# Designing a minibinder against an Acidobacteriota carrier domain

The site on this carrier domain-containing protein from Acidobacteriota poses a problem of mixed chemistry. Exposed hydrophobic side chains lie along a helix, close to acidic and polar ones. A binder has to cover the greasy surface without stranding the charges beside it, since burying a charge without a partner is costly.

The target sequence: MNDAFILAGIRDVARKHVGWEGPIEPDMRLVEDLSLDSIKLLTLAIEVENRFQICLDPERDHELITVRDLVAAISHQISDTQKPEEENSHRDTEDTE

The starting binder, a 94-residue helical minibinder: SKEEKIEKIIEALETVAELLERSKKAGLDGKFRKRRNKRIISAAARWLKEQLKKEKPDEELKALLKRRIRAIRDLFDDEDVDELVEILEEIIEQ

Predicted starting complex, target first:
Amino acid sequence: MNDAFILAGIRDVARKHVGWEGPIEPDMRLVEDLSLDSIKLLTLAIEVENRFQICLDPERDHELITVRDLVAAISHQISDTQKPEEENSHRDTEDTE
Amino acid sequence: SKEEKIEKIIEALETVAELLERSKKAGLDGKFRKRRNKRIISAAARWLKEQLKKEKPDEELKALLKRRIRAIRDLFDDEDVDELVEILEEIIEQ
């Protein structure tokens, strides 16, 4: 389910912001099979970050070869982002009664 | 043709400027936004250098290209787009 949700988001970003109307499946390679030049790859990465509210690590861009690799990177960053949510509600006081 | 190539270059750079603007509106922490924008600008600079290596423009084409790139600045009120334009103009001049 999480991977399917993420894949659907990648498909949406690719259609809306990269103009890719073809299929997107996990085994497909980002450069060779999606025909993405460097500007389109940059666009995909940035808009994926916006869609999922995450920050991908640019130092690990070389590890992202396939769509499956991108899904895994997004899934990992979503998990990291969801851990510290206490900032907005730690002052939600309950009276002691 | 040369006109078609210039138009493709400008379209790609307008896309980069839009990415910078969208990064600003995404509500990211200031540190993340600065790092992302530096990544975007660096990628655009490398890309433009490769385009110019393939076909070195004469002085007339350089002037036209710089004019078109400066016009991108007018489309956006954004300091990161200003920085992008400055870097790209320098690359073309060199």
């Amino acid at each position: 389910m999480n991977d399917a949700f993420i894949l659907a988001g990648i498909r949406d970003v690719a259609r809306k912001h990269v103009g890719w109307e073809g299929p997107i499946e996990p085994d497909m390679r980002l450069v060779e099979d999606l025909s993405l030049d460097s500007i389109k790859l940059l666009t995909l990465a940035i808009e994926v970050e916006n869609r999922f509210q995450i920050c991908l690590d640019p130092e690990r861009d070389h590890e992202l070869i396939t769509v499956r690799d991108l899904v895994a990177a997004i899934s990992h960053q979503i998990s990291d982002t969801q851990k510290p949510e206490e900032e907005n509600s730690h002052r939600d006081t309950e009276d002691t009664e | 043709s040369k006109e078609e190539k210039i138009e493709k270059i400008i379209e790609a750079l307008e896309t980069v400027a839009e990415l910078l603007e969208r990064s600003k509106k995404a509500g990211l922490d200031g540190k993340f936004r600065k790092r992302r924008n530096k990544r975007i600008i660096s990628a655009a600079a490398r890309w433009l250098k490769e385009q110019l290596k393939k076909e070195k423009p004469d002085e007339e084409l350089k002037a036209l290209l710089k004019r078109r790139i400066r016009a991108i600045r007018d489309l956006f009120d954004d300091e990161d787009v200003d920085e992008l334009v400055e870097i790209l103009e320098e690359i073309i001049e060199q």

All structures here are predictions, and each outcome comes from comparing modelled interfaces, with nothing measured.

At the start, the binder's first helix sets Val16 against target Ile39 and Leu19 against target Leu42, Thr43 and Ile46, while Arg22 pairs with target Glu47. From its second helix, Ile40 rests on target Leu42 and Ile46, Trp47 on target Ile39, and Phe32 on target Cys55. Binder Arg36 and Arg39 both form salt bridges to target Glu49, with Arg39 also reaching target Asp61.

Every replacement is in the binder. Each mutant is made from, and compared with, the best design so far, called the incumbent.

1. If Arg22Phe and Phe32Tyr are applied, predicted binding goes down. The mutant cannot be placed reliably on the target, so its contacts are unknown. Phenylalanine cannot keep the salt bridge to target Glu47, and tyrosine adds a hydroxyl to the ring that lay on target Cys55. Either could contribute.

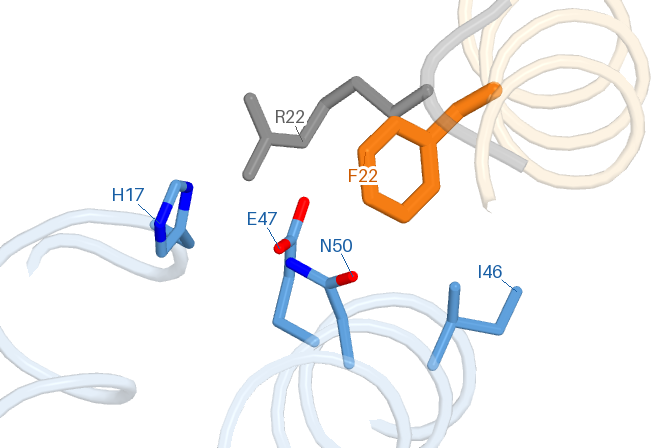
Arg22Phe near target His17, Ile46, Glu47 and Asn50, with the old side chain gray, the new one orange and target residues blue. These views use one predicted model apiece and draw its polar contacts as dashes; a bond that most other predictions lack is treated as absent in the text.

2. With Arg22Leu and Phe32Ile, the modelled association seems to deteriorate. Leu22 only grazes target Glu47 and Asn50, and Ile32 finds no lasting partner. A salt bridge and the packing on target Cys55 disappear together, with little to compensate.

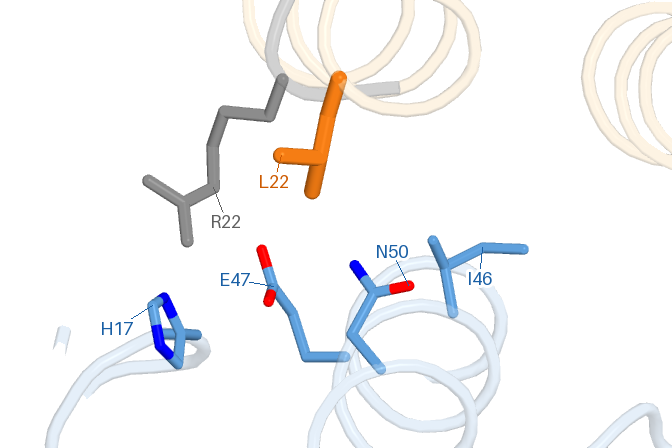
Arg22Leu beside target Ile46, Glu47 and Asn50.

3. The Leu19Tyr mutant is predicted to bind less strongly than the incumbent. Tyrosine keeps target Thr43 and Ile46 but leaves Leu42, and now packs against and hydrogen-bonds to target Glu47, which loses its salt bridge with binder Arg22. Elsewhere, binder Arg35 reaches target Cys55 and Arg39 bonds to the backbone of target Leu56. These gains apparently do not repay the lost hydrophobic contact and ion pair.

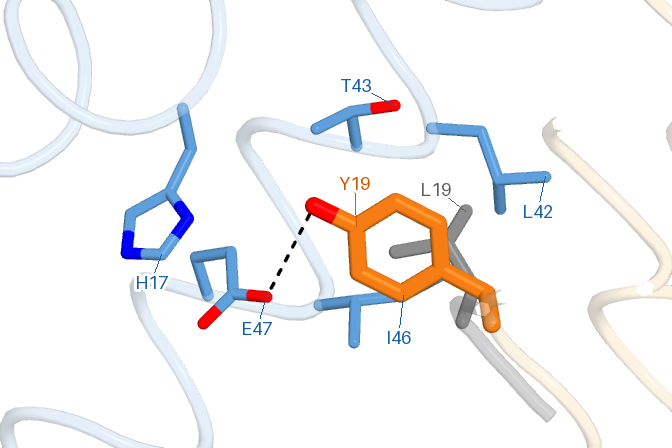
Leu19Tyr among target Leu42, Thr43, Ile46 and Glu47.

4. The mutant combining Ala12Tyr, Thr15Leu, Phe32Trp and Ile40Val is judged worse in predicted binding. Tyr12 reaches target Ser38, Leu15 settles on target Ile39, and Trp32 spreads over target Gln53, Ile54, Cys55 and Thr81. However, the shorter Val40 lets go of target Leu42, and binder Trp47 leaves target Ile39. Added contact at the edges may not make up for thinner packing at the centre.

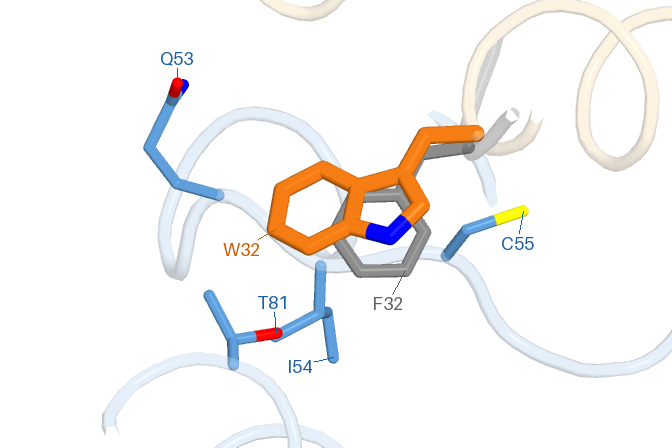
Phe32Trp with target Gln53, Ile54, Cys55 and Thr81, the old binder laid onto the new pose.

5. Versus the incumbent, Phe32Tyr with Ile40Asp is expected to bind far worse. No dependable complex emerges. Aspartate puts a charge where isoleucine covered target Leu42 and Ile46, a likely penalty, although its effect is not separated from the tyrosine's.

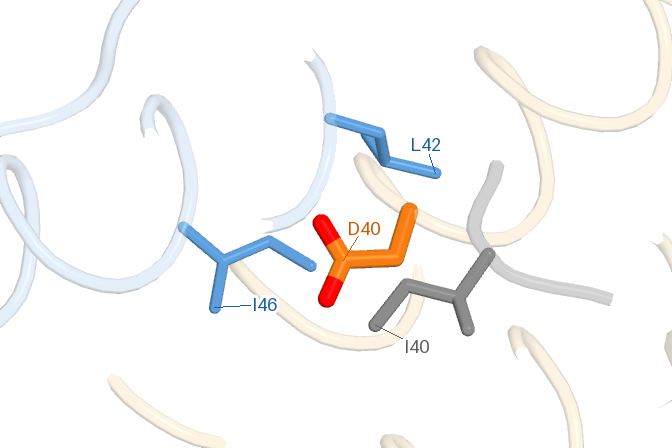
Ile40Asp beside target Leu42 and Ile46.

6. If Leu19Ile, Phe32Ile, Arg36Asp and Arg39Lys are applied, predicted binding falls sharply. The binder's placement becomes uncertain. Arg36 had packed on target Ile46, paired with Glu49 and hydrogen-bonded to Asn50, and an aspartate there would probably repel that glutamate. Lys39 keeps its charge but lacks the broad guanidinium group that spanned two target acids. Blame cannot be divided among the four.

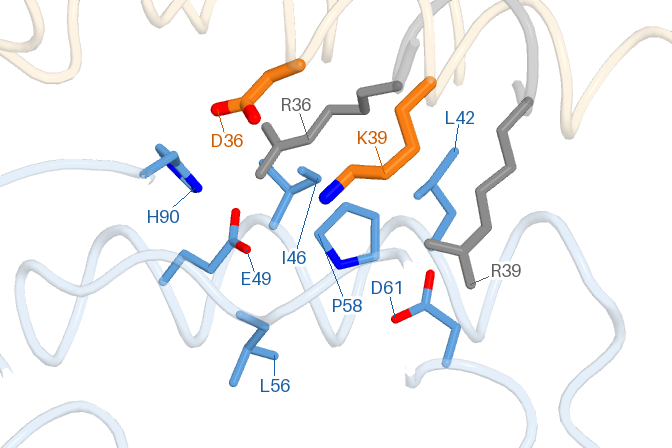
Arg39Lys and Arg36Asp near target Ile46, Glu49, Pro58 and Asp61.

7. With Ala43Val, the modelled association seems to improve greatly. Alanine hardly reached target Leu42, whereas valine packs against both it and target Ser38. The two extra methyl groups probably fill a gap beside the hydrophobic patch. This single replacement earns the credit, and the mutant becomes the incumbent.

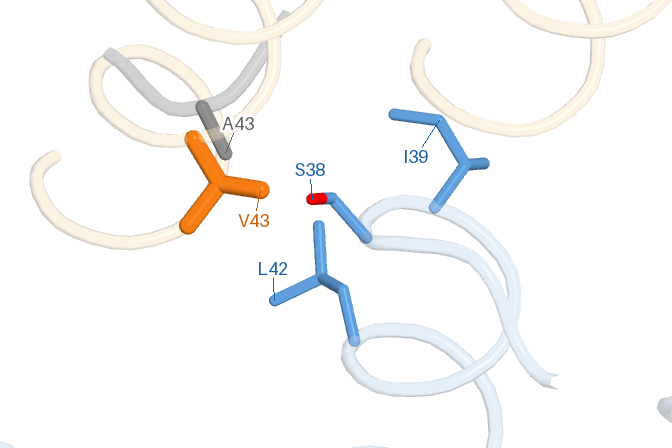
Ala43Val facing target Ser38, Ile39 and Leu42.

8. The mutant carrying Leu19Phe, Arg35Lys, Arg36Phe and Arg39Tyr is predicted to bind far less strongly than the incumbent. It has no trustworthy pose. Aromatic rings cannot supply the salt bridges to target Glu49 and Asp61, which may be the main loss, but the side chains on the hydrophobic patch and target Pro58 change too.

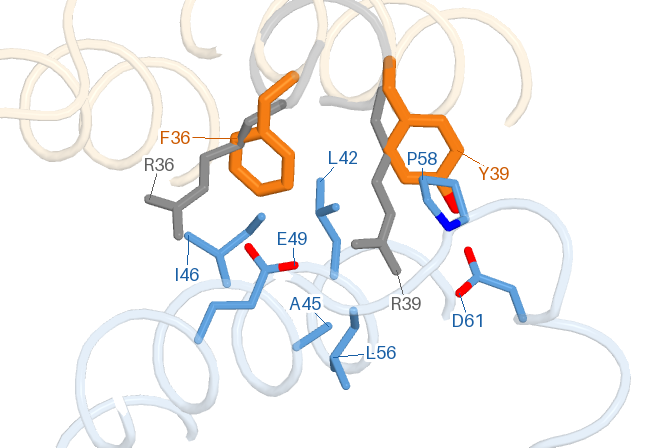
Arg39Tyr and Arg36Phe near target Glu49, Pro58 and Asp61, the mutant laid onto the earlier design's pose.

9. Leu19Gln, Arg22Val, Arg36Lys and Val43Leu together are judged far worse in predicted binding. Again the arrangement is unresolved. Glutamine brings a polar amide to the greasy patch, and valine removes the partner of target Glu47. With so much changed, we cannot tell whether Lys36 or Leu43 would be tolerated alone.

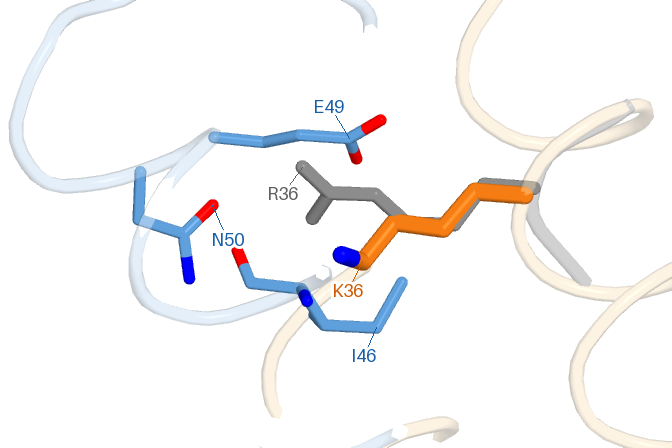
Arg36Lys near target Ile46, Glu49 and Asn50, the mutant laid onto the earlier design's pose.

10. Versus the incumbent, Arg22Lys with Asp29Ser is expected to bind better. Lysine preserves the salt bridge to target Glu47. Loop residue 29, previously without a stable partner, now makes a backbone-to-backbone hydrogen bond with target His90. Binder Phe32 also packs on that histidine, and the backbone of binder Ala26 bonds to target Arg91. These partners lie in a polar tail that may be mobile, so they are a tentative explanation. Both replacements are carried forward.

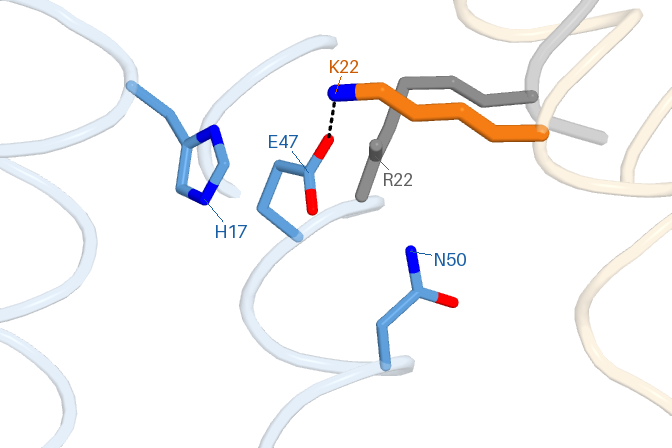
Arg22Lys near target His17, Glu47 and Asn50.

11. If Leu28Phe is applied, predicted binding stays about flat. Leucine only brushed target Cys55, His90 and Arg91, while the ring lies across target Glu49, Asn50, Gln53, Ile54 and Cys55. Binder Ala12 gains contact with target Ile39, but the bond from Ala26 to target Arg91 goes. The changes may cancel, and the incumbent stays.

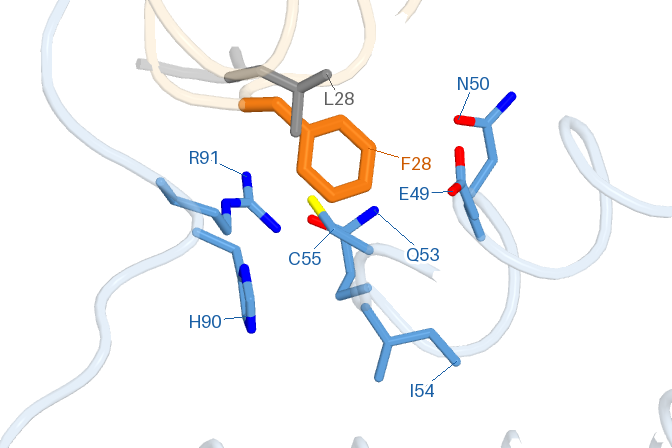
Leu28Phe with target Glu49, Asn50, Gln53, Ile54 and Cys55.

12. With Ile40Pro, the modelled association seems to deteriorate severely. No convincing bound arrangement remains. Proline lacks the backbone NH that a helix needs, so it probably distorts the second helix as well as removing isoleucine's cover over target Leu42 and Ile46.

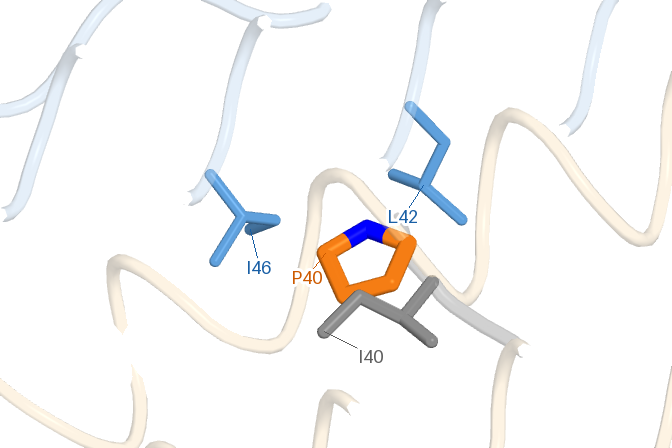
Ile40Pro next to target Leu42 and Ile46.

13. The mutant with Leu28Phe, Phe32Glu, Lys34Arg and Trp47Phe is predicted to bind more strongly than the incumbent. Phe28 covers the same patch as in mutant 11. Glu32 keeps target Cys55 but not His90, Phe47 stays on target Ile39, and position 34 still has no regular partner. Binder Ala12 and Thr15 now pack on target Ile39, and Leu19 extends to target Glu47, while the hydrogen bonds to the tail and binder Arg35's contact with target Pro58 vanish. Leu28Phe alone was neutral, so the gain seems to need at least one of its companions. All four enter the incumbent.

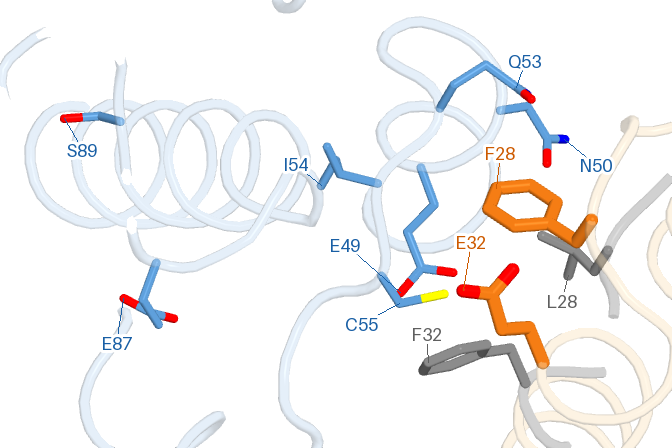
Leu28Phe and Phe32Glu near target Glu49, Asn50, Gln53, Ile54 and Cys55.

14. The Ser42Arg mutant is judged equivalent to the incumbent in predicted binding. Neither side chain holds a contact with the target, so the added charge presumably has nothing to pair with. It is not kept.

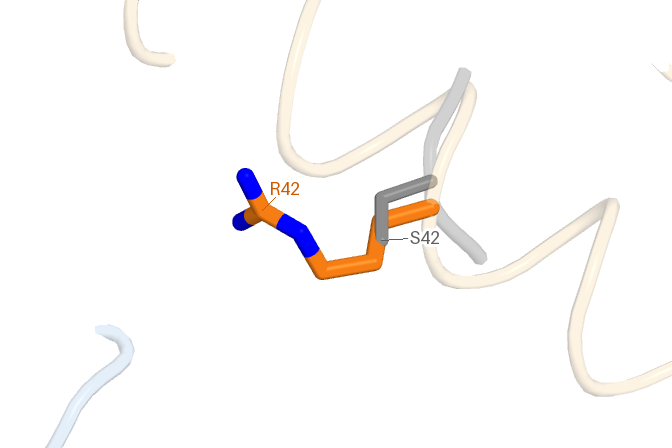
Ser42Arg, with no target residue close enough to draw.

15. Versus the incumbent, Ala26Ser with Leu75Lys is expected to bind worse. The backbone hydrogen bond that Ala26 now makes to target Gln53 is lost, and serine merely skims target Asn50. Binder Phe28 slips off that asparagine, though Arg36 regains target Ile46. The loop may have shifted. Position 75, in the third helix, stays clear of the target but could matter through the fold.

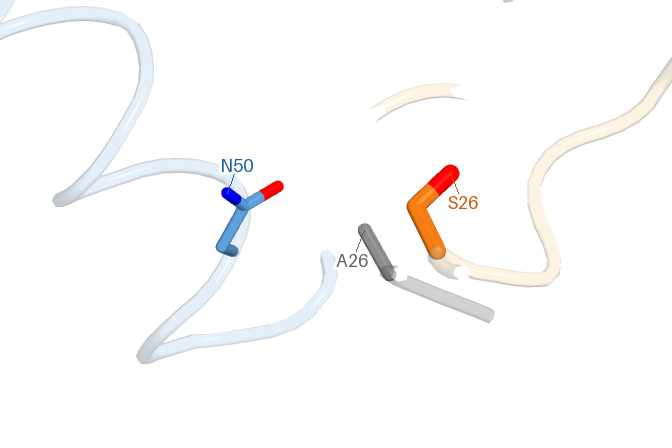
Ala26Ser beside target Asn50.

16. If Thr15Ala, Leu19Phe, Phe28Arg and Ile40Leu are applied, predicted binding drops steeply. The mutant cannot be positioned with confidence. All four original side chains packed on the target, from Ile39 at one end of the site to Cys55 at the other. Even replacements that remain hydrophobic change shape and may spoil the fit, but none is isolated here.

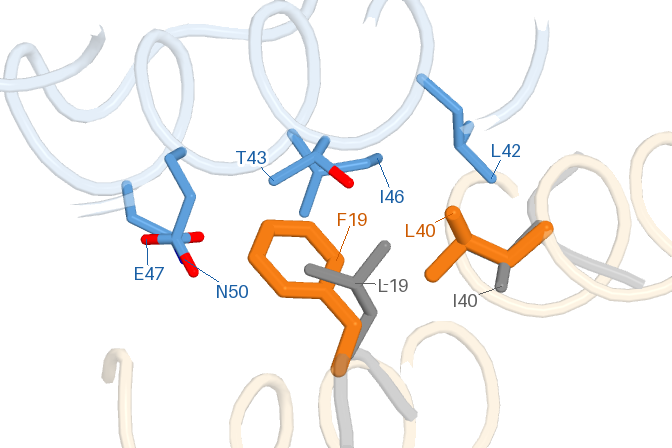
Leu19Phe and Ile40Leu near target Leu42, Thr43 and Ile46, the mutant laid onto the earlier design's pose.

17. With Val16Phe and Arg36Tyr, the modelled association seems to deteriorate greatly. There is no reliable pose to inspect. A large ring may crowd target Ile39 where valine fitted, and tyrosine cannot reproduce arginine's salt bridge to target Glu49.

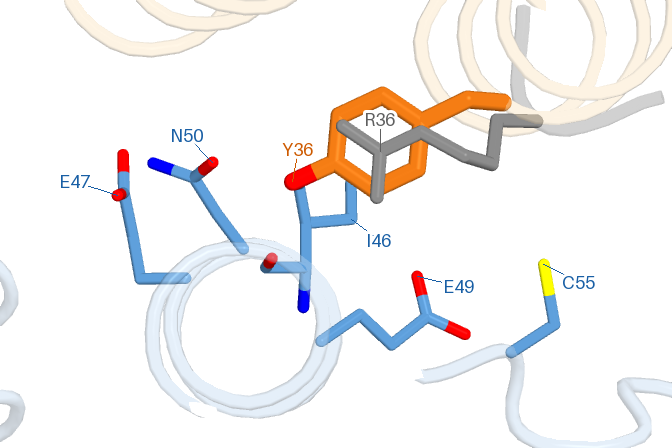
Arg36Tyr near target Ile46, Glu49 and Asn50.

18. The Glu60Ala mutant is predicted to bind about as strongly as the incumbent. This third-helix position has no consistent target contact before or after, which fits the lack of effect. The incumbent stays.

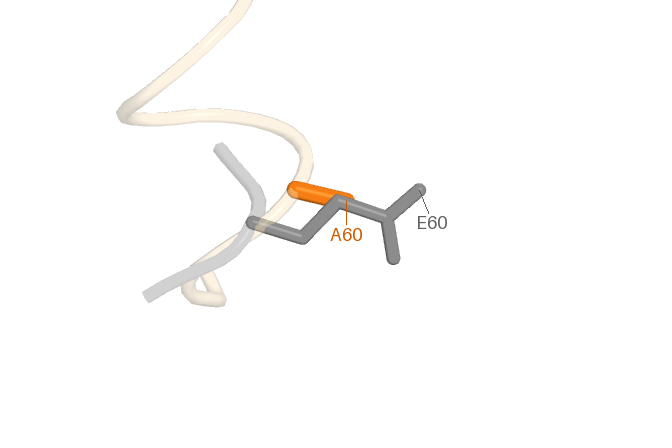
Glu60Ala, with no target residue near enough to show.

The best design overall is mutant 13, which carries Arg22Lys, Leu28Phe, Asp29Ser, Phe32Glu, Lys34Arg, Ala43Val and Trp47Phe. Its modelled interface is confident, and it is predicted to bind far better than the starting binder.

Its sequence: SKEEKIEKIIEALETVAELLEKSKKAGFSGKERRRRNKRIISVAARFLKEQLKKEKPDEELKALLKRRIRAIRDLFDDEDVDELVEILEEIIEQ

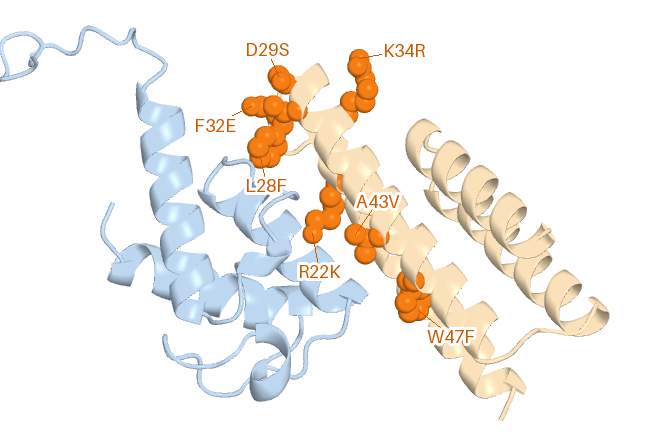
The whole final complex, target pale blue and binder pale orange, with side chains that differ from the start as orange spheres.

What does this target want from a binder? Over target Leu42 and Ile46, the predictions favor closely fitted aliphatic side chains: leucine at binder position 19, isoleucine at 40 and valine at 43, the clearest single gain. Binder Ala12, Thr15, Val16 and Phe47 enclose target Ile39.

Around that core, the predictions favor positive partners for the acids: lysine or arginine at binder position 22 for target Glu47, and arginines at 36 and 39 for target Glu49 and Asp61. The evidence here is less direct, because these residues were only replaced alongside others. At the loop, the favored combination has binder Phe28 lying over the target's Gln53 to Cys55 stretch and the backbone of Ala26 bonding to target Gln53, while position 32 need not be aromatic.

The predictions argue against aromatic bulk at binder position 19, against proline or probably charge at 40, and against removing the positive charges that face the acids. Single replacements away from the interface offer no predicted gain, and extra contacts do not by themselves make a better design.